A tryptophan sits on a helix of the target, a YCII-related domain-containing protein, at a site that mixes oily side chains with charged ones. Facing it is an 81-residue minibinder.

The target sequence: MPVANVVMFEFETSADLENWAEWYKRDGPFPNNEISLFVKTGETSAFGIASYPTEEDRVSGGKLRDALVKGDVPFKIKEIIPFGGPVLVEFIDGVLFPKRVK

The starting binder: MTEEERRLLAQASSAPVRSLLQRAQAYDRVRKEAEAAGDDSEETRKDLEMIRGVARAIFKLLREEGELTEAQIAYLERVLG

In silico complex, binder last:
Amino acid sequence: MPVANVVMFEFETSADLENWAEWYKRDGPFPNNEISLFVKTGETSAFGIASYPTEEDRVSGGKLRDALVKGDVPFKIKEIIPFGGPVLVEFIDGVLFPKRVK
Amino acid sequence: MTEEERRLLAQASSAPVRSLLQRAQAYDRVRKEAEAAGDDSEETRKDLEMIRGVARAIFKLLREEGELTEAQIAYLERVLG
């Protein structure tokens, strides 16, 4: 059963949000990520979902994210509110996932 | 990929360590290509600093968690600063 990080992001500026999105587009996702969404919800706010095949991968992805939150990086994150849990239902293009992957 | 880079990847204990090494190798290659091409544009400089900054943050984490060999640390310090 897949597991996900669900994260509410608040960035210092709108440019910081856009820089995260551009970086993630080029160099993401974190190792073993299966599905990732990064949804802009306000000028400086966004909502992220990242699913993984295992709890170990989910924890590792969360640690890597937290390192960037604290790091000297070109996308300053003011705050995050993270949640985690099992992914109960996934549809991709109207088809139940991960039955399609397996 | 150099022989050094190949050996360091072979020592990777986890997917995050392998990913970090690959990011550092990519940074090193892109930086060298830009230098060879004489590309000192603002766009290229920003791209290089983004890659480096992310890799340095991950390096700090994985080093603190004791997941890196001495050889990997020496390489990462040399490439990322």

All structures and outcomes here are computed, and none has been confirmed by experiment. Each variant is compared with the parent sequence, meaning the best binder so far, and its mutations carry forward only if it ranks higher.

## Variant 1: R23M

The binder's Arg23, on helix 2, hydrogen bonds to the backbone of target Asp27. Under R23M, the interface is predicted to become weaker. The variant has no reliable pose to inspect, but methionine's side chain cannot donate that bond, a plausible cause.

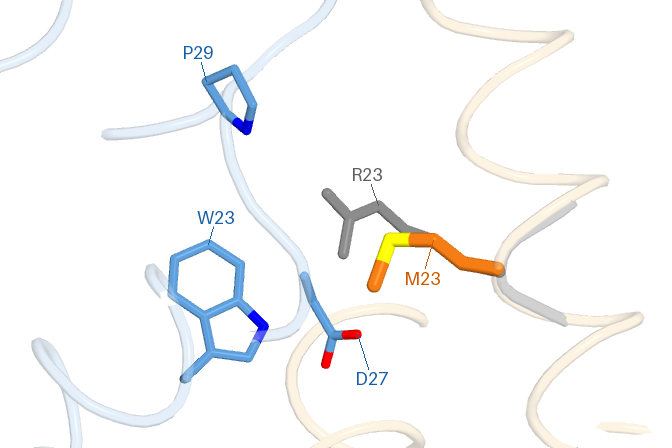
R23M laid onto the parent's pose near target Trp23, Asp27 and Pro29, with the old side chain gray, the new one orange and target residues blue. The close-ups each come from a single predicted structure, whose polar contacts are dashed; a bond that most other predictions lack is treated as absent in the text.

## Variant 2: D40E+M50F

Asp40, in a binder loop, makes no consistent target contact, while Met50 on helix 3 rests against target Trp23 and Pro74. After D40E+M50F, the binder shows a predicted loss in affinity. Its placement is uncertain, and this pair alone cannot tell us which mutation is responsible.

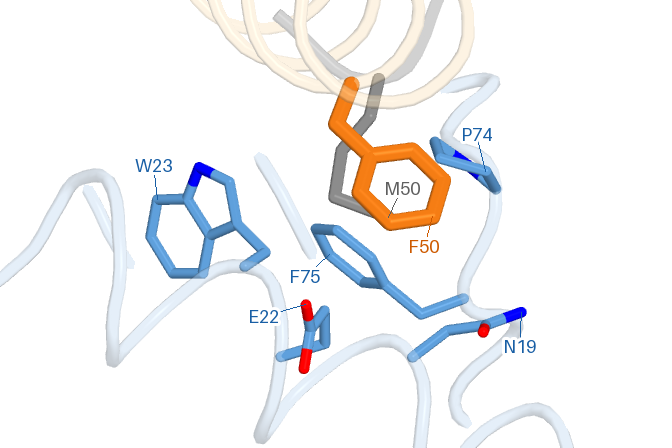
M50F beside target Asn19, Trp23 and Pro74.

## Variant 3: I51R

Ile51, on binder helix 3, only grazes target Asp27. The short version for I51R: likely much better binding.

Arg51 forms a salt bridge with Asp27, and its neighbors gain contacts too. Binder Arg23 adds a salt bridge to the same aspartate and a hydrogen bond to the backbone of target Pro29, while binder Glu43 pairs with target Arg26. A positive charge probably suits this acidic spot better than a hydrocarbon does. I51R joins the parent sequence.

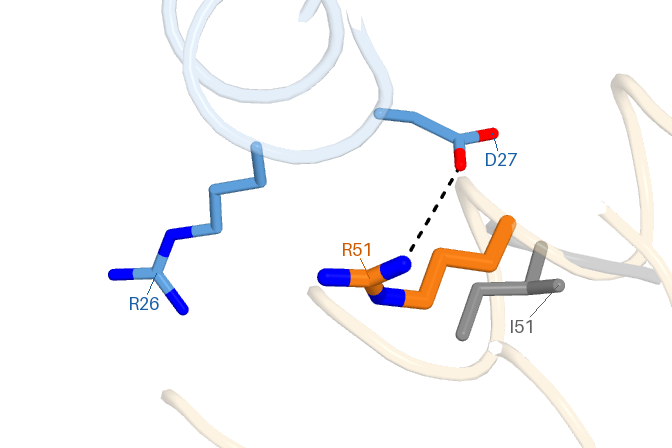
I51R with target Arg26 and Asp27.

## Variant 4: M50F

In the new parent, Met50 lies against target Asn19, Trp23 and Pro74. With M50F alone, binding drops, per the model. Phenylalanine keeps those partners, and binder Arg51 now also presses against target Asp27. However, binder Asp47 loses its salt bridge to target Arg26, and binder Leu61 loses contact with target Leu64. The rigid ring may shift how the helix sits.

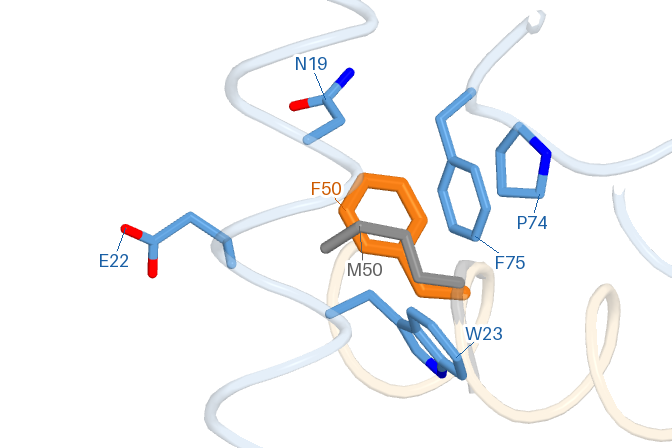
M50F among target Asn19, Trp23, Pro74 and Phe75.

## Variant 5: R51L

Binder Arg51 holds a salt bridge with target Asp27. Modeling suggests that, upon R51L, the binder loses affinity. Leucine hardly reaches the aspartate, and binder Arg23 gives up both its own bridge to it and its bond to target Pro29. The arginine at 51 seems to support the surrounding polar network.

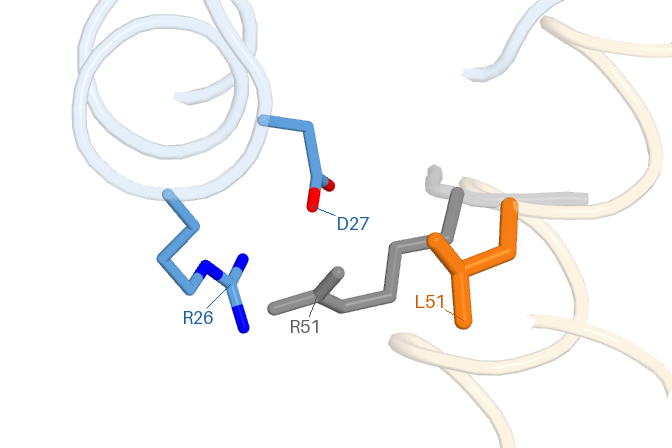
R51L near target Arg26 and Asp27.

## Variant 6: R51M

Here a long, flexible, neutral side chain replaces the same arginine that pairs with target Asp27. Once R51M is introduced, the design is expected to be a weaker binder. Met51 merely brushes Asp27, binder Arg23 loses the same contacts as before, and binder Glu43 parts from target Arg26. Length apparently cannot substitute for charge.

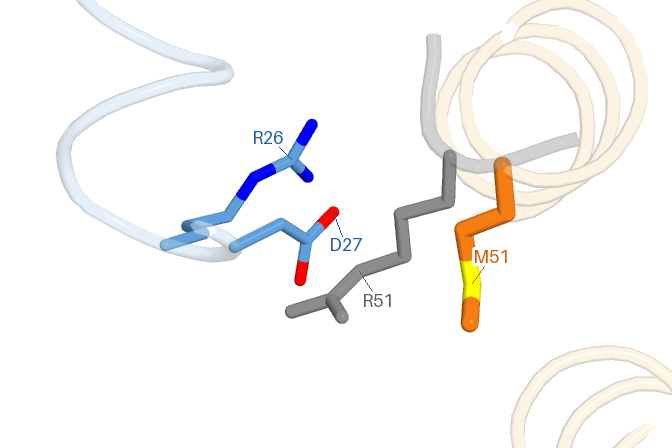
R51M alongside target Arg26 and Asp27.

## Variant 7: M50Y

Binder Met50 nestles against target Asn19, Trp23 and Pro74. Under M50Y, the predicted interface becomes far weaker. No dependable pose emerges. Since phenylalanine also ranks lower, this surface probably accommodates a flexible chain more easily than an aromatic ring.

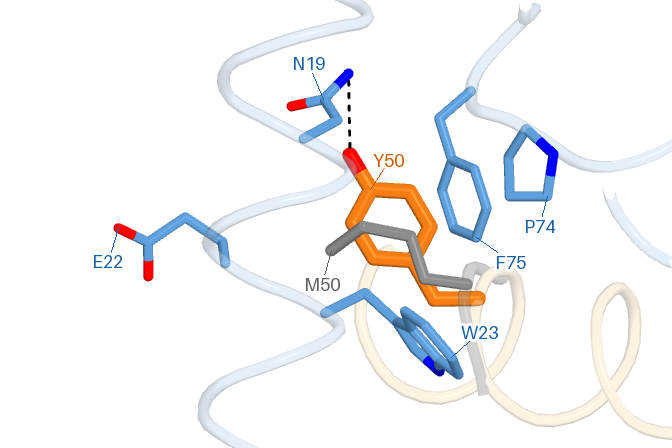
M50Y with target Asn19, Glu22, Trp23 and Pro74.

## Variant 8: A57M

Ala57, on binder helix 3, makes faint contact with target Ala67, Leu68, Gly71 and Val73. After A57M, the binder shows a large loss in computed affinity. The model cannot place it with confidence. Those light contacts may mark a gap with room for a methyl group and little more.

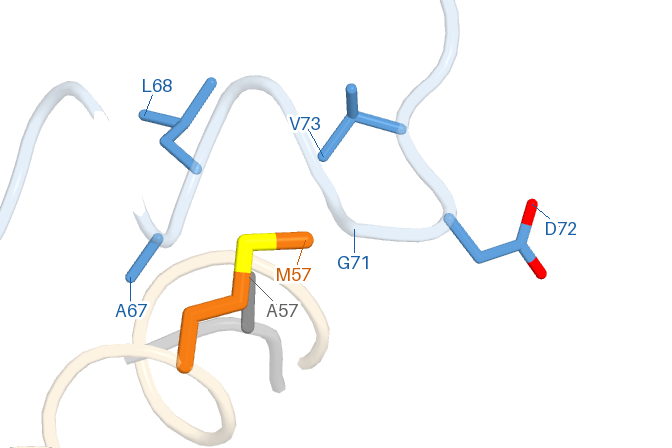
A57M facing target Ala67, Leu68, Gly71 and Val73.

## Variant 9: I58N

Ile58, on binder helix 3, leans on target Leu64. In short, I58N likely means worse binding. Asparagine still touches Leu64, so the contacts alone do not explain the result. One possibility is the cost of shielding a polar amide from water against an oily side chain.

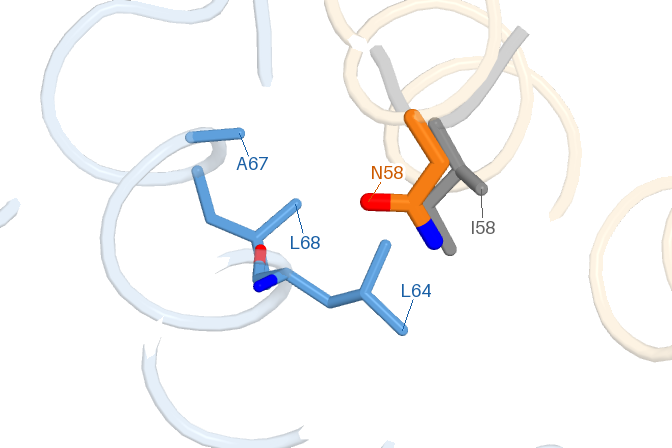
I58N near target Leu64, Ala67 and Leu68.

## Variant 10: K46I+E49D

On binder helix 3, Lys46 hydrogen bonds to target Asn19, and Glu49 rests on target Pro74. With K46I+E49D, modeled binding drops. Ile46 has no lasting target contact, and the shorter Asp49 scarcely reaches Pro74. Either loss, or both, could account for the decline.

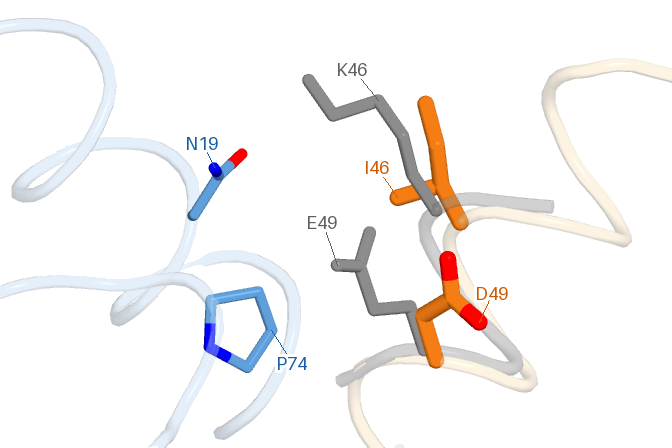
K46I+E49D with target Asn19 and Pro74.

## Variant 11: E65M

Glu65, on binder helix 3, lies along target Lys63 and forms a salt bridge with it. Modeling suggests that E65M costs the binder a great deal of affinity. There is no trustworthy pose, but methionine cannot pair with lysine's charge, so this end of the helix may lose an anchor.

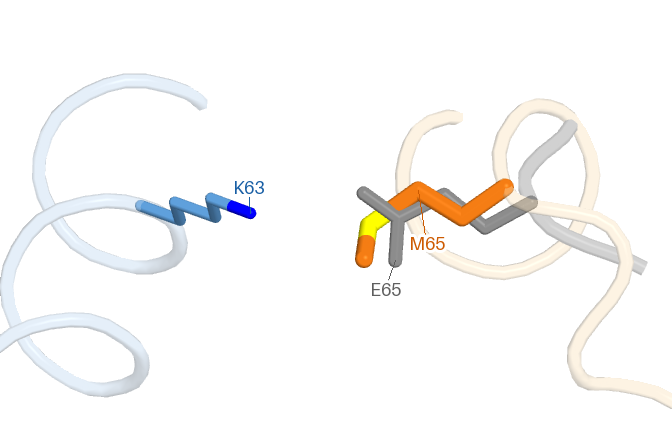
E65M beside target Lys63.

## Variant 12: V54I

Val54, on binder helix 3, tucks among target Trp23, Leu68 and Phe75. Once V54I is introduced, the design is predicted to become a much weaker binder. It no longer settles into a clear pose. Isoleucine adds just one carbon, which suggests that valine already fills the available space.

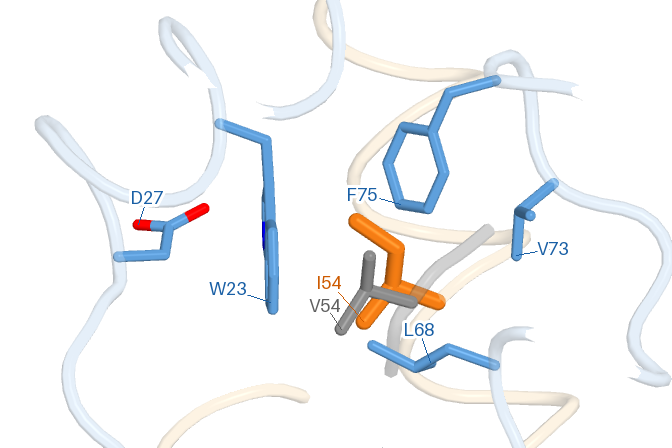
V54I among target Trp23, Leu68 and Phe75.

## Variant 13: S19D+R23K

On binder helix 2, Ser19 touches target Pro31. Binder Arg23 lies against target Asp27, forms a salt bridge with it, and hydrogen bonds to the backbones of Asp27 and Pro29. Under S19D+R23K, the interface is predicted to become stronger.

Asp19 still touches Pro31, while Lys23 keeps only the backbone bond to Asp27. The salt bridges from binder Glu43 to target Arg26 and from binder Arg51 to target Asp27 also disappear. These contacts do not explain the gain, and neither mutation can be credited alone. Both enter the parent sequence.

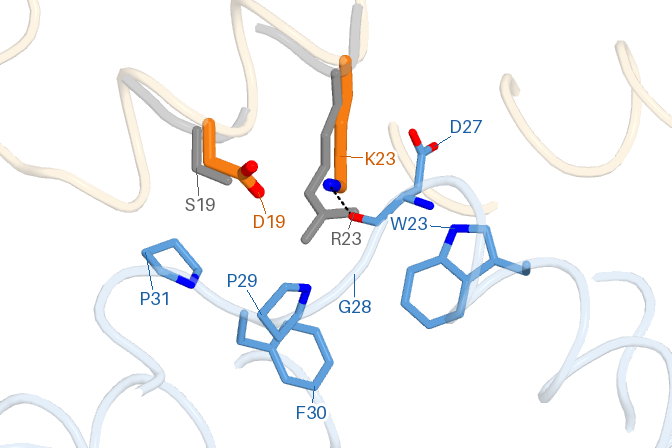
S19D+R23K near target Asp27, Pro29 and Pro31.

## Variant 14: I58F

Binder Ile58 still rests on target Leu64. After I58F, the binder shows a predicted gain in affinity over the parent sequence. Phe58 keeps that contact and also reaches target Phe30 and Leu68. The larger nonpolar side chain probably covers this oily patch more fully, a reading that also fits asparagine's poorer showing. I58F carries forward.

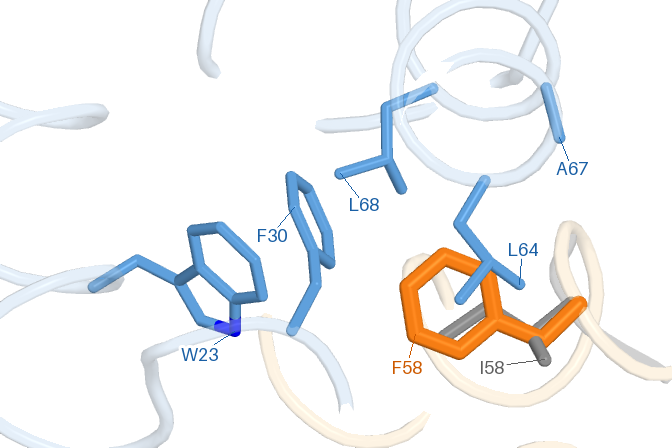
I58F with target Phe30, Leu64 and Leu68.

## Variant 15: A15G

Ala15, on binder helix 2, skims target Pro31 and Asn32. The short version for A15G: likely no real change in binding. Glycine retains only a faint contact with Pro31, so the methyl group seems to contribute little. The parent sequence keeps its alanine.

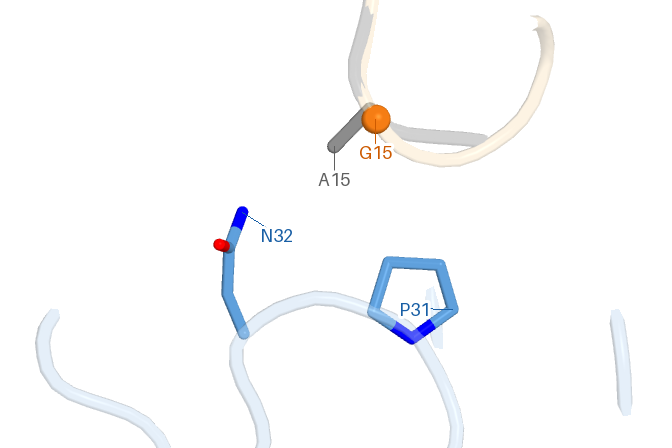
A15G beside target Pro31 and Asn32.

## Variant 16: K23M+E65A

Binder Lys23 bonds to the backbone of target Asp27, and binder Glu65 pairs with target Lys63. With K23M+E65A, binding drops sharply, per the model. Neither new side chain keeps a steady hold on the target. Their effects cannot be separated here, though the earlier R23M and E65M variants suggest that both could matter.

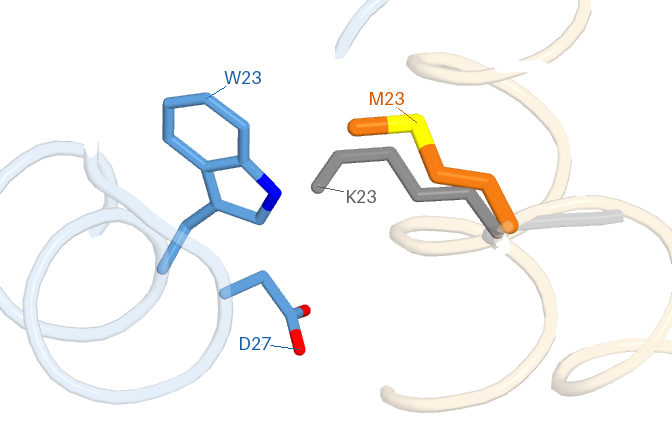
K23M near target Trp23 and Asp27.

## What this target wants

The best design carries S19D+R23K+I51R+I58F. It has a confidently modeled interface and is predicted to bind far better than the start.

Its sequence: MTEEERRLLAQASSAPVRDLLQKAQAYDRVRKEAEAAGDDSEETRKDLEMRRGVARAFFKLLREEGELTEAQIAYLERVLG

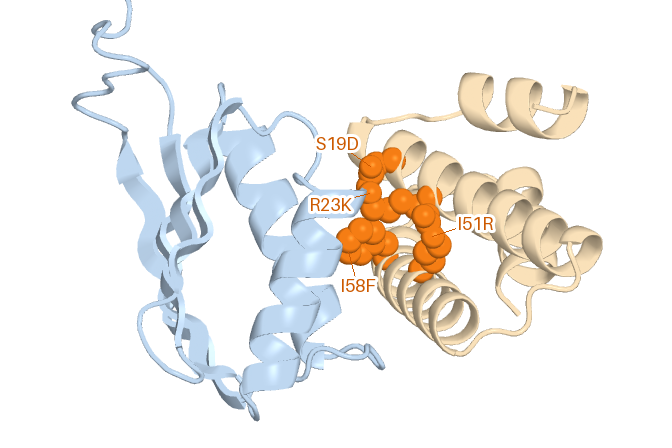
The whole final complex, with the target pale blue, the binder pale orange and side chains that differ from the start as orange spheres.

The predictions favor a carefully sized nonpolar stripe along binder helix 3. Flexible Met50 covers target Trp23 and Pro74, and compact Val54 fits among target Trp23, Leu68 and Phe75. Aromatic Phe58 spans target Phe30, Leu64 and Leu68, while Leu61 lies over target Lys63, Leu64 and Ala67.

Around that stripe, they favor charged side chains. Binder Asp47 and Glu65 pair with target Arg26 and Lys63, respectively. On helix 2, position 23 suits a hydrogen bond donor for the backbone of target Asp27, while Pro16 and Asp19 rest on target Pro31. Arginine is the best residue tried at binder position 51, although in the final model it lacks its salt bridge and sits near the like charge of target Arg26, so its role there is uncertain.

The changes to avoid, by these predictions, are aromatic rings at binder position 50, extra bulk at 54 or 57, a polar amide at 58, and nonpolar replacements at 23, 51 or 65.